# Nanobody variants against beta-lactamase

Target, bacterial beta-lactamase: MPLTEEDGYRLYNERKFKEAFDILFDKAAYENNAEAQYYIGKMYRDGDGVEQSEENAIKWWTKARRNGQRDAAFQMSELITSTKNMF

Starting nanobody, numbered sequentially: QVQLVESGGGLVQPGGSLRLSCAASGFTLDDKLMTWVRQAPGKGPEWIAVIIDDVVFIRTDSTKGRFTISRDNAKNTLYLQMTSLKPEDTALYYCAKVVISGGKHYIEYRGPGTQVTVSS

In silico complex, binder last:
């Protein structure tokens, strides 16, 4: 049976992050799946199964939001408003 | 070649309005984190608001309700609509492309700025 996005979410919740990332990235990148894109954004924020990157987190959450995911804007806001300006 | 060029500044009376424009070239605004920053003489820079896509994050409370950041992806242009201007708003206004890394904001590119002077 092919792995599904639900398998990815289950593995994420079980903290099997490398396995979860492999499944969810395929769904996010190649199927344009908004919920998978949201999870990929969270995984980049936290470094879960992938090297941590705020820039990539925001990039994937922007895609998720464009595709109708309802929580991505809040996560972007939390990340953007919690950072300090550097000058 | 990346370039940000601001326009629309000038001398205006208190209570007046201005719209600043920031034309971007060498990259597209689409998925980029952009900001307007102002700097008055002898003061540190002040971030007004940050925008990505059509989502806005207010950074300077004193401009809330008076200043609106927006963008037009078709024209690759960022805007700052300013109303109810006060002498305290006198500053050099510039737009910038922002990168977040390690929990901090960095200015990757900025324009030379456009001067806004609210008359005394």
């Amino acid at each position: 049976m092919p792995l599904t996005e639900e398998d990815g979410y289950r593995l994420y919740n079980e903290r099997k992050f490398k396995e979860a990332f492999d499944i969810l990235f395929d769904k996010a990148a190649y199927e344009n799946n908004a919920e998978a894109q949201y999870y990929i954004g969270k995984m980049y924020r936290d470094g879960d199964g992938v090297e941590q990157s705020e820039e990539n987190a925001i990039k994937w959450w922007t895609k998720a939001r464009r595709n109708g995911q309802r929580d991505a804007a809040f996560q972007m806001s939390e990340l953007i408003t919690s950072t300090k300006n550097m000058f | 070649q990346v370039q940000l060029v601001e326009s629309g500044g000038g001398l205006v009376q208190p209570g007046g309005s201005l719209r600043l424009s920031c034309a971007a070239s060498g990259f597209t605004l689409d998925d980029k984190l952009m900001t307007w920053v102002r700097q008055a003489p002898g003061k540190g820079p002040e971030w007004i608001a940050v925008i990505i896509d059509d989502v806005v994050f207010i950074r300077t409370d004193s401009t809330k309700g008076r200043f609106t950041i927006s963008r037009d992806n078709a024209k690759n242009t960022l805007y700052l609509q300013m109303t109810s201007l006060k002498p305290e708003d006198t500053a050099l206004y510039y737009c910038a492309k922002v990168v977040i890394s390690g929990g901090k904001h960095y200015i990757e590119y900025r324009g030379p700025g456009t001067q806004v002077t609210v008359s005394s």

All structures and binding outcomes were predicted from modeled complexes rather than measured.

## Y to D at position 106

The binder's Y106, in CDR3, lay against target M86. Replacing it with aspartate was predicted to be neutral, and the starting design remained the current lead. D106 still reached M86, suggesting that this contact needed no ring.

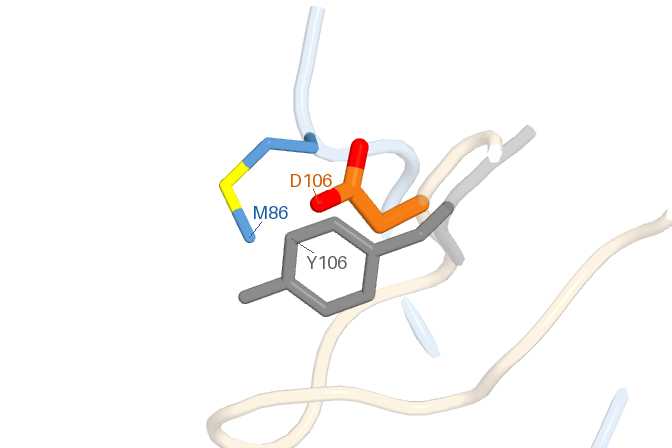
Y to D at position 106, with the old side chain gray, the new one orange and target M86 blue. The close-ups each come from a single predicted structure, whose polar contacts are dashed; some don't hold up in repeat predictions, and the text doesn't count them.

## R to S at position 59

Serine replaced R59, a CDR2 residue hydrogen-bonded to target N85. Predicted binding was essentially unchanged. S59 made no lasting target contact, so the bond appeared dispensable.

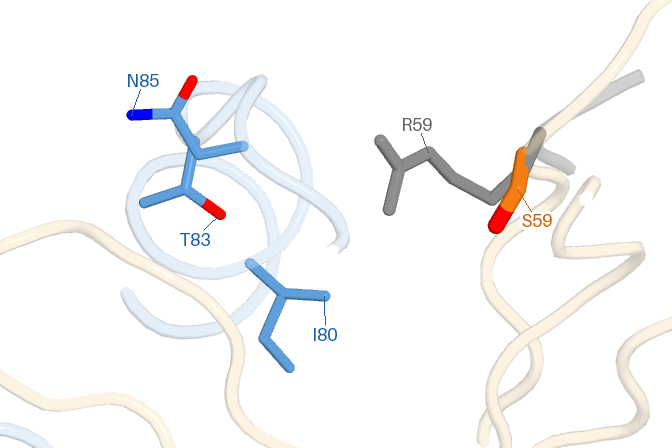
R to S at position 59, with target I80, T83 and N85.

## G to L at position 102

In CDR3, G102 formed a backbone hydrogen bond to target E54. Leucine here was computed to be neutral. It only grazed E54, and losing the bond seemed to cost little.

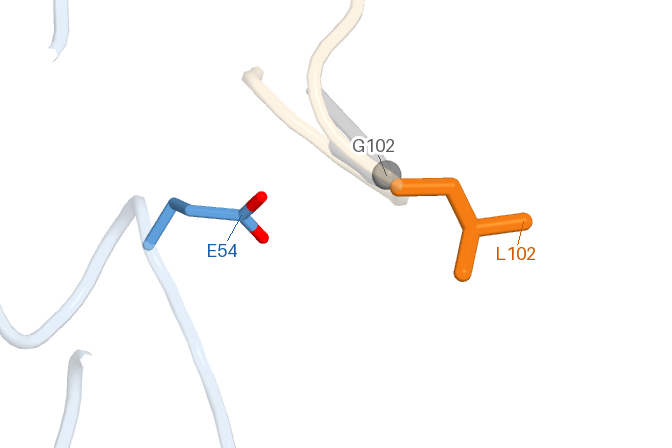
G to L at position 102, with target E54.

## G to Q at position 103

The neighboring G103 also bonded to target E54 through its backbone. Glutamine was expected neither to help nor to hurt. The bond persisted, presumably because it required no particular side chain.

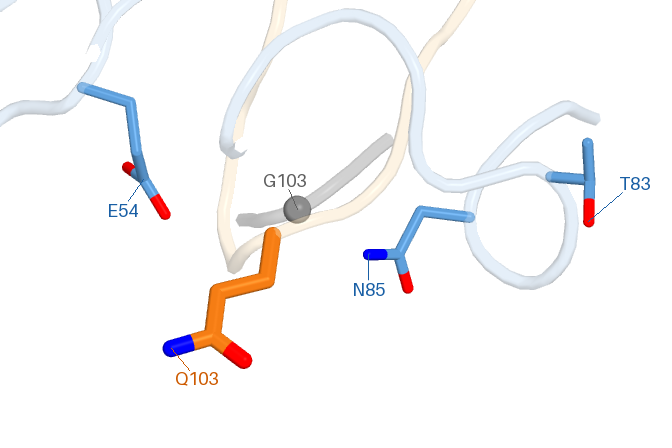
G to Q at position 103, with target E54, T83 and N85.

## I to H at position 100

Histidine replaced I100, which rested against the target's helical E54 and I58. The variant was predicted to bind more weakly and was set aside. No reliable binding arrangement emerged, so contacts could not explain the loss.

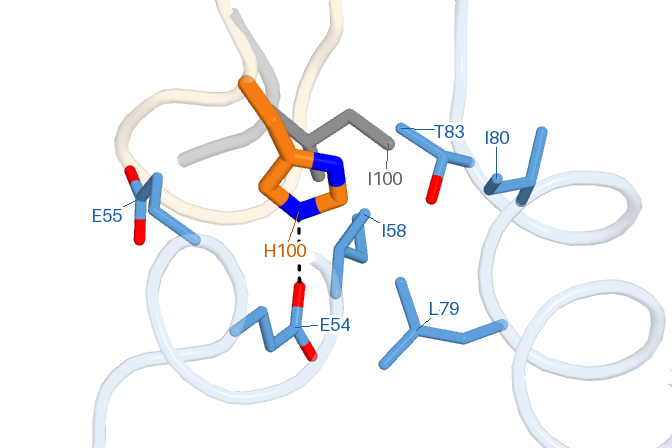
I to H at position 100, with target residues including E54, I58 and L79.

## H to L at position 105

H105 in CDR3 contacted target I80 and T83 and hydrogen-bonded to T83, N85 and the I80 backbone, while its own backbone paired with those of K84 and M86. With leucine here, predicted binding was far stronger, and this variant became the current lead.

L105 kept the T83 packing and backbone pairing but gave up the other bonds. Binder R59 gained hydrogen bonds to target T83, and binder I100 reached target E55. A nonpolar side chain may have suited this site because histidine's bonds poorly repaid the cost of shedding water.

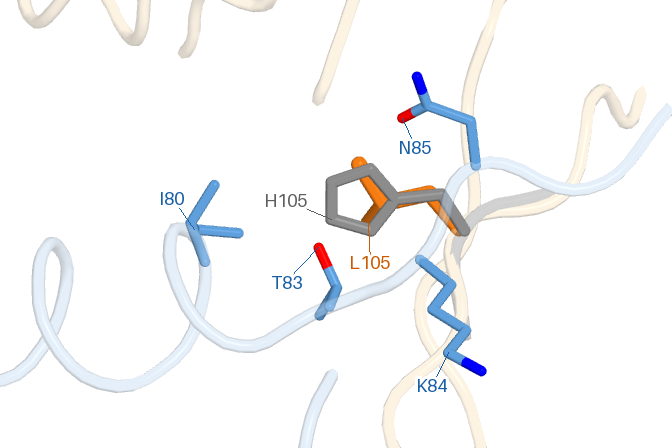
H to L at position 105, with target I80, T83, K84 and N85.

## F to L at position 57 and K to Y at position 104

Leucine replaced F57, which touched target M76, S77 and I80, while tyrosine replaced K104, which touched target M86. The pair was predicted to be beneficial and entered the current lead.

L57 retained all three contacts and added a backbone hydrogen bond to S77, and Y104 lay along target K84 and N85. Binder I52 and L105 gained target M76 and I80, respectively, although binder D53 lost its salt bridge to target R65. A better fit against either the helix or the following loop was plausible, but neither replacement was tested alone.

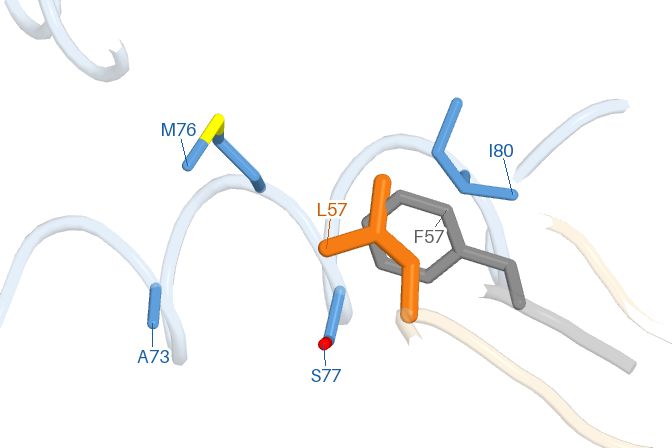
F to L at position 57, with target A73, M76, S77 and I80.

## L to V at position 105

L105 now touched target I80, T83 and M86, with a backbone bond to N85. Shortening it to valine was predicted to be neutral, so leucine stayed. V105 kept all but the I80 contact, which binder I100 picked up, perhaps in compensation.

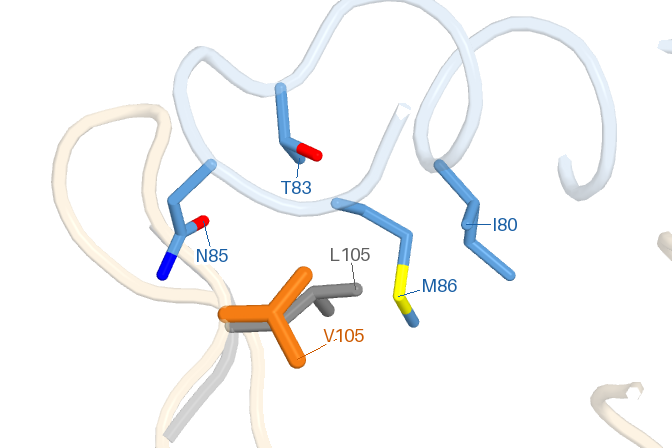
L to V at position 105, with target I80, T83, N85 and M86.

## V to I at position 50

V50 in CDR2 only brushed target I80. Isoleucine left predicted binding about the same. Its contact was equally marginal, so the extra carbon apparently added no useful packing.

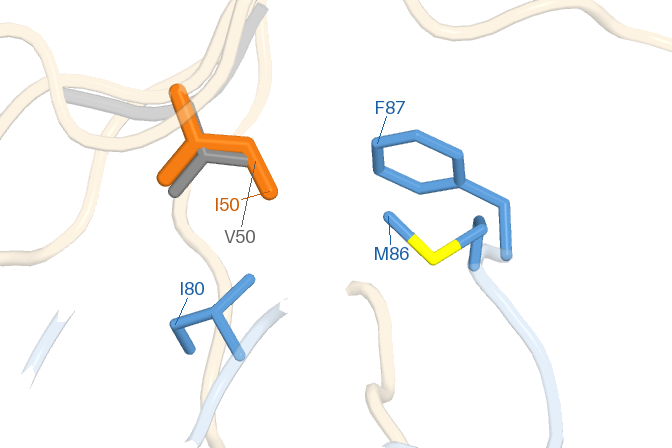
V to I at position 50, with target I80, M86 and F87.

## S to V at position 101 and Y to I at position 104

S101 skimmed target E54, and Y104 contacted target K84 and N85. Replacing them with valine and isoleucine was computed to be unfavorable, and neither was kept. V101 remained peripheral, I104 shifted to target M86, and binder L105 lost target T83. Poorer packing along the target loop may have been responsible, though the two effects could not be separated.

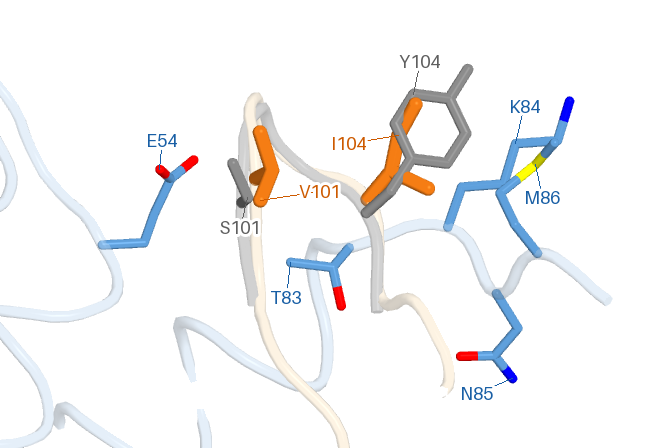
S to V at position 101 and Y to I at position 104, with target E54 and T83 through M86.

## I to Y at position 58

The binder's I58, in CDR2, sat against target I80, T81 and M86. The tyrosine variant was predicted to bind more tightly and became the current lead. Y58 kept only T81 and M86, and framework residue W47 lost target F87. The contacts alone did not explain the gain, although a broad ring may have covered this surface better.

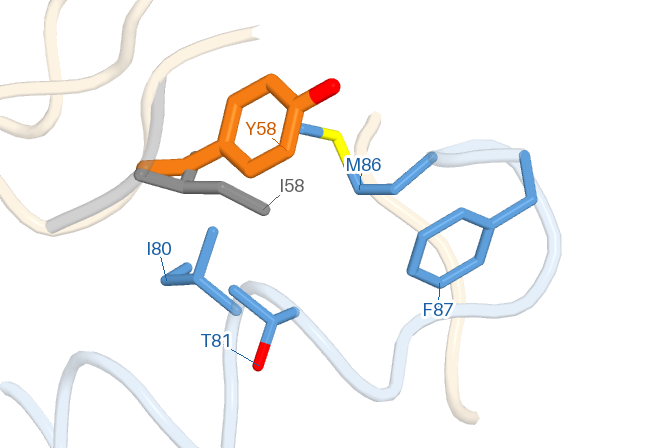
I to Y at position 58, with target I80, T81, M86 and F87.

## Y to F at position 58 and Y to L at position 104

Y58, against target T81 and M86, became phenylalanine, and Y104, against target K84 and N85, became leucine. Together they were computed to be neutral, and the tyrosines stayed. Both new residues kept the same partners, suggesting that neither hydroxyl was essential.

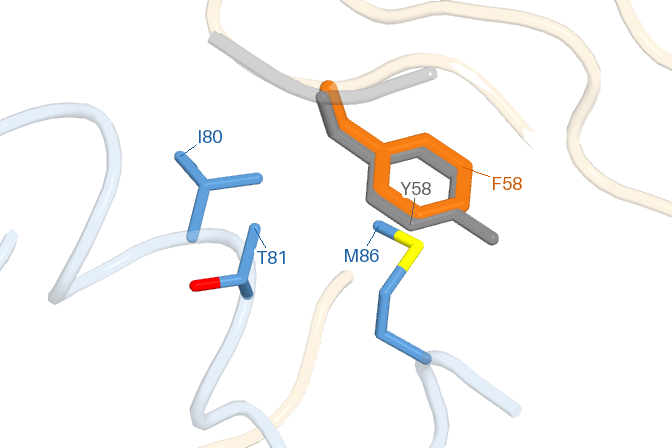
Y to F at position 58, with target I80, T81 and M86.

## L to I at position 29 and Y to W at position 58

L29 in CDR1 had no stable target contact, whereas Y58 touched target T81 and M86. Introducing isoleucine and tryptophan made little predicted difference. I29 stayed off the interface and W58 kept only T81. New contacts from binder D30 and D53 to target R66 may have offset the loss of M86.

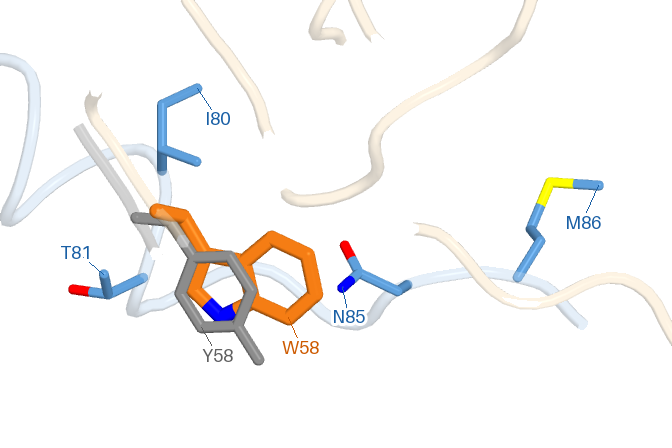
Y to W at position 58, with target I80, T81, N85 and M86.

## V to A at position 50

In the current lead, V50 rested on target I80. Trimming it to alanine was expected to hurt, so valine was retained. A50 no longer held that contact, and binder W47 and Y58 both lost target M86, despite new framework contacts elsewhere. Valine's bulk probably supported the surrounding nonpolar cluster.

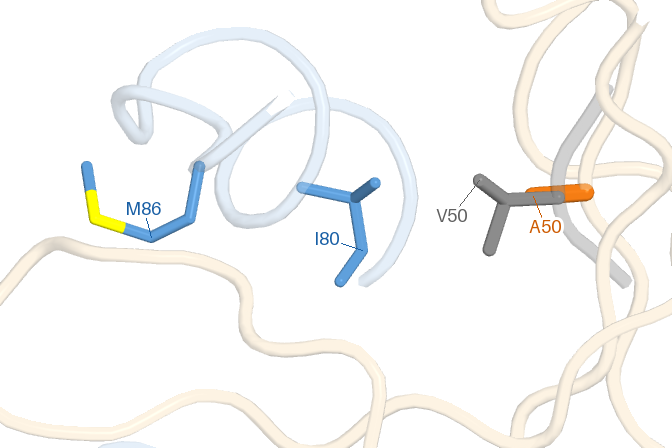
V to A at position 50, with target I80 and M86.

## V to L at position 55 and G to L at position 103

V55 leaned on target R65, while the G103 backbone bonded to target E54 and K84. Leucine at both positions was predicted to be neutral and was not adopted. L55 additionally reached target A73, and L103 preserved both bonds, again suggesting that position 103 worked through its backbone.

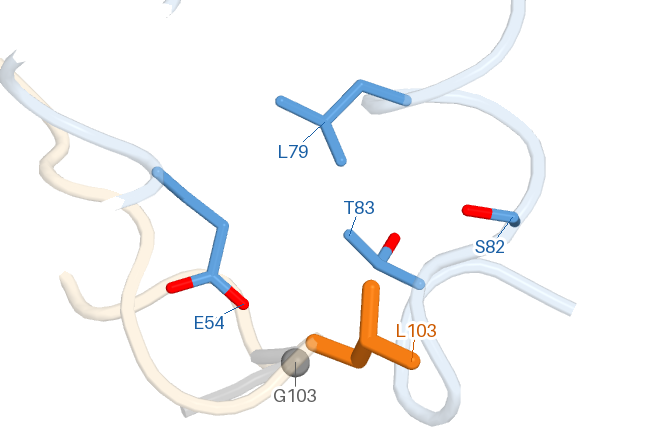
G to L at position 103, with target E54, L79, S82 and T83.

## L to Y at position 57

Tyrosine replaced L57, which contacted target M76, S77 and I80 and made a backbone bond to S77. Predicted binding was far weaker, and leucine stayed. Y57 gained target T81 but lost M76 and the hydrogen bond, while binder I52 lost target M76 and binder Y58 lost both its partners. The long, polar-tipped ring probably displaced CDR2 along the helix.

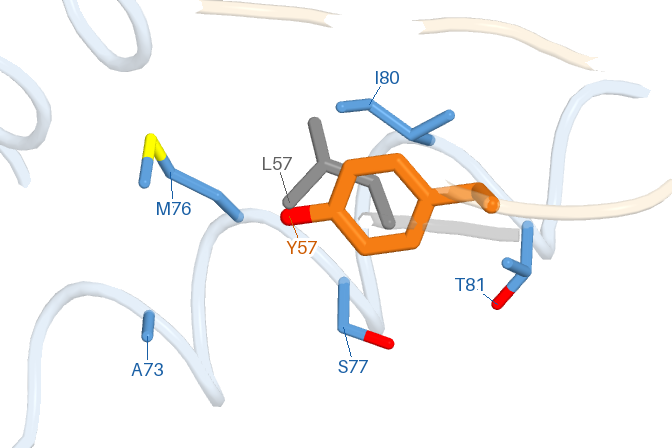
L to Y at position 57, with target A73, M76, S77, I80 and T81.

## D to P at position 54

D54 in CDR2 formed a salt bridge with target R65. Proline was predicted to be deleterious and was discarded. P54 had no persistent target contact. The lost charge pair was the likely cause, although proline may also have strained the loop.

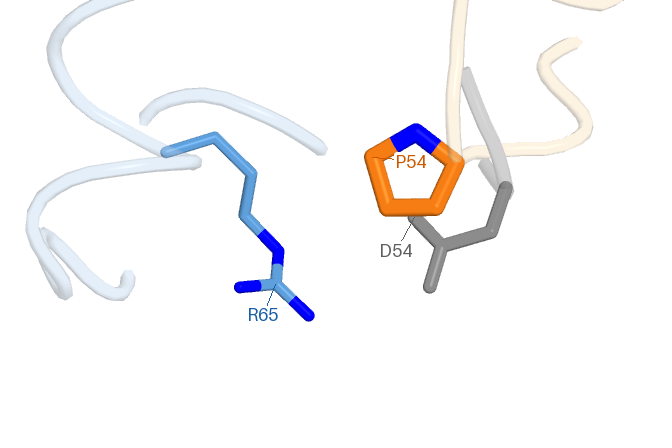
D to P at position 54, with target R65.

## L to W at position 33 and I to Y at position 100

L33 in CDR1 touched target I80, and I100 touched target E54, L79 and T83. Enlarging them to tryptophan and tyrosine was computed to be strongly unfavorable, and neither was kept.

Both rings reached target I58, W33 added target M76, and Y100 bonded to the target's L79 backbone. However, binder I52, L57 and Y58 lost target M76, S77 and T81, respectively. The added bulk may have pushed CDR2 out of place, though neither replacement could be blamed alone.

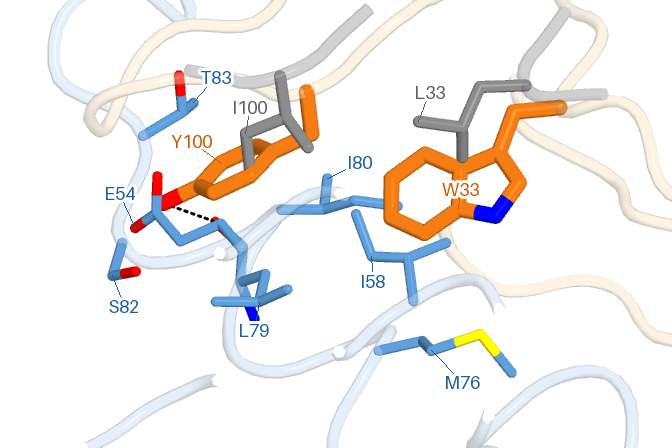
L to W at position 33 and I to Y at position 100, with target residues including E54, I58, M76, L79 and I80.

## L to I at position 105

Isoleucine replaced L105, which lay against target I80, T83 and M86. Predicted binding held steady, and leucine remained. Like valine, I105 kept T83, M86 and the backbone bond to target N85, while binder I100 took up I80. Nonpolar character seemed to matter more than branching.

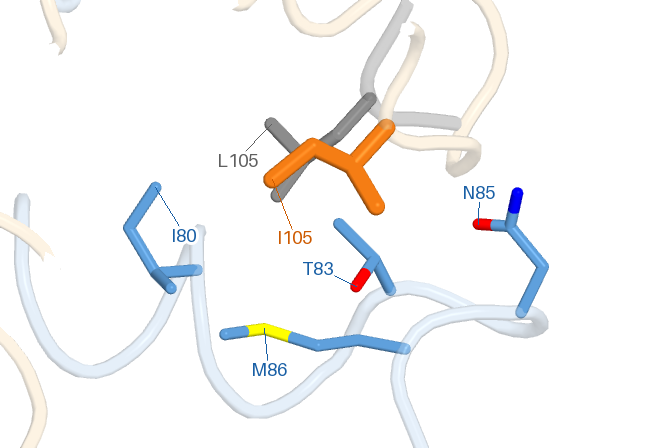
L to I at position 105, with target I80, T83, N85 and M86.

## The final design and what the target favors

The best design carried H to L at position 105, F to L at position 57, K to Y at position 104 and I to Y at position 58. It was predicted to bind far more tightly than the start, with a confidently modeled interface.

Final sequence: QVQLVESGGGLVQPGGSLRLSCAASGFTLDDKLMTWVRQAPGKGPEWIAVIIDDVVLYRTDSTKGRFTISRDNAKNTLYLQMTSLKPEDTALYYCAKVVISGGYLYIEYRGPGTQVTVSS

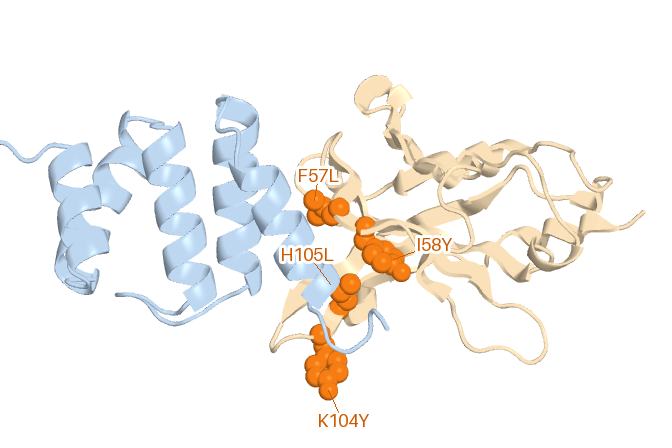
The final complex, with the target pale blue, the binder pale orange and side chains differing from the start as orange spheres.

The predictions favored closely fitted, largely nonpolar packing on the target's helix and loop from M76 to M86. On the binder, this meant an aliphatic residue at 105, leucine at 57, an aromatic ring at 58 and at least valine's bulk at 50. Tyrosine or leucine at 104 covered target K84 and N85. Binder aspartates 53 and 54 paired with target R66 and R65, while the CDR3 backbone bonded to target E54, K84 and N85.

The predictions disfavored histidine at binder position 100 or 105, tyrosine at 57, alanine at 50 and proline at 54, as well as valine at 101 combined with isoleucine at 104. They also argued against large rings at 33 and 100 together, where added contacts came with a loss of CDR2 packing.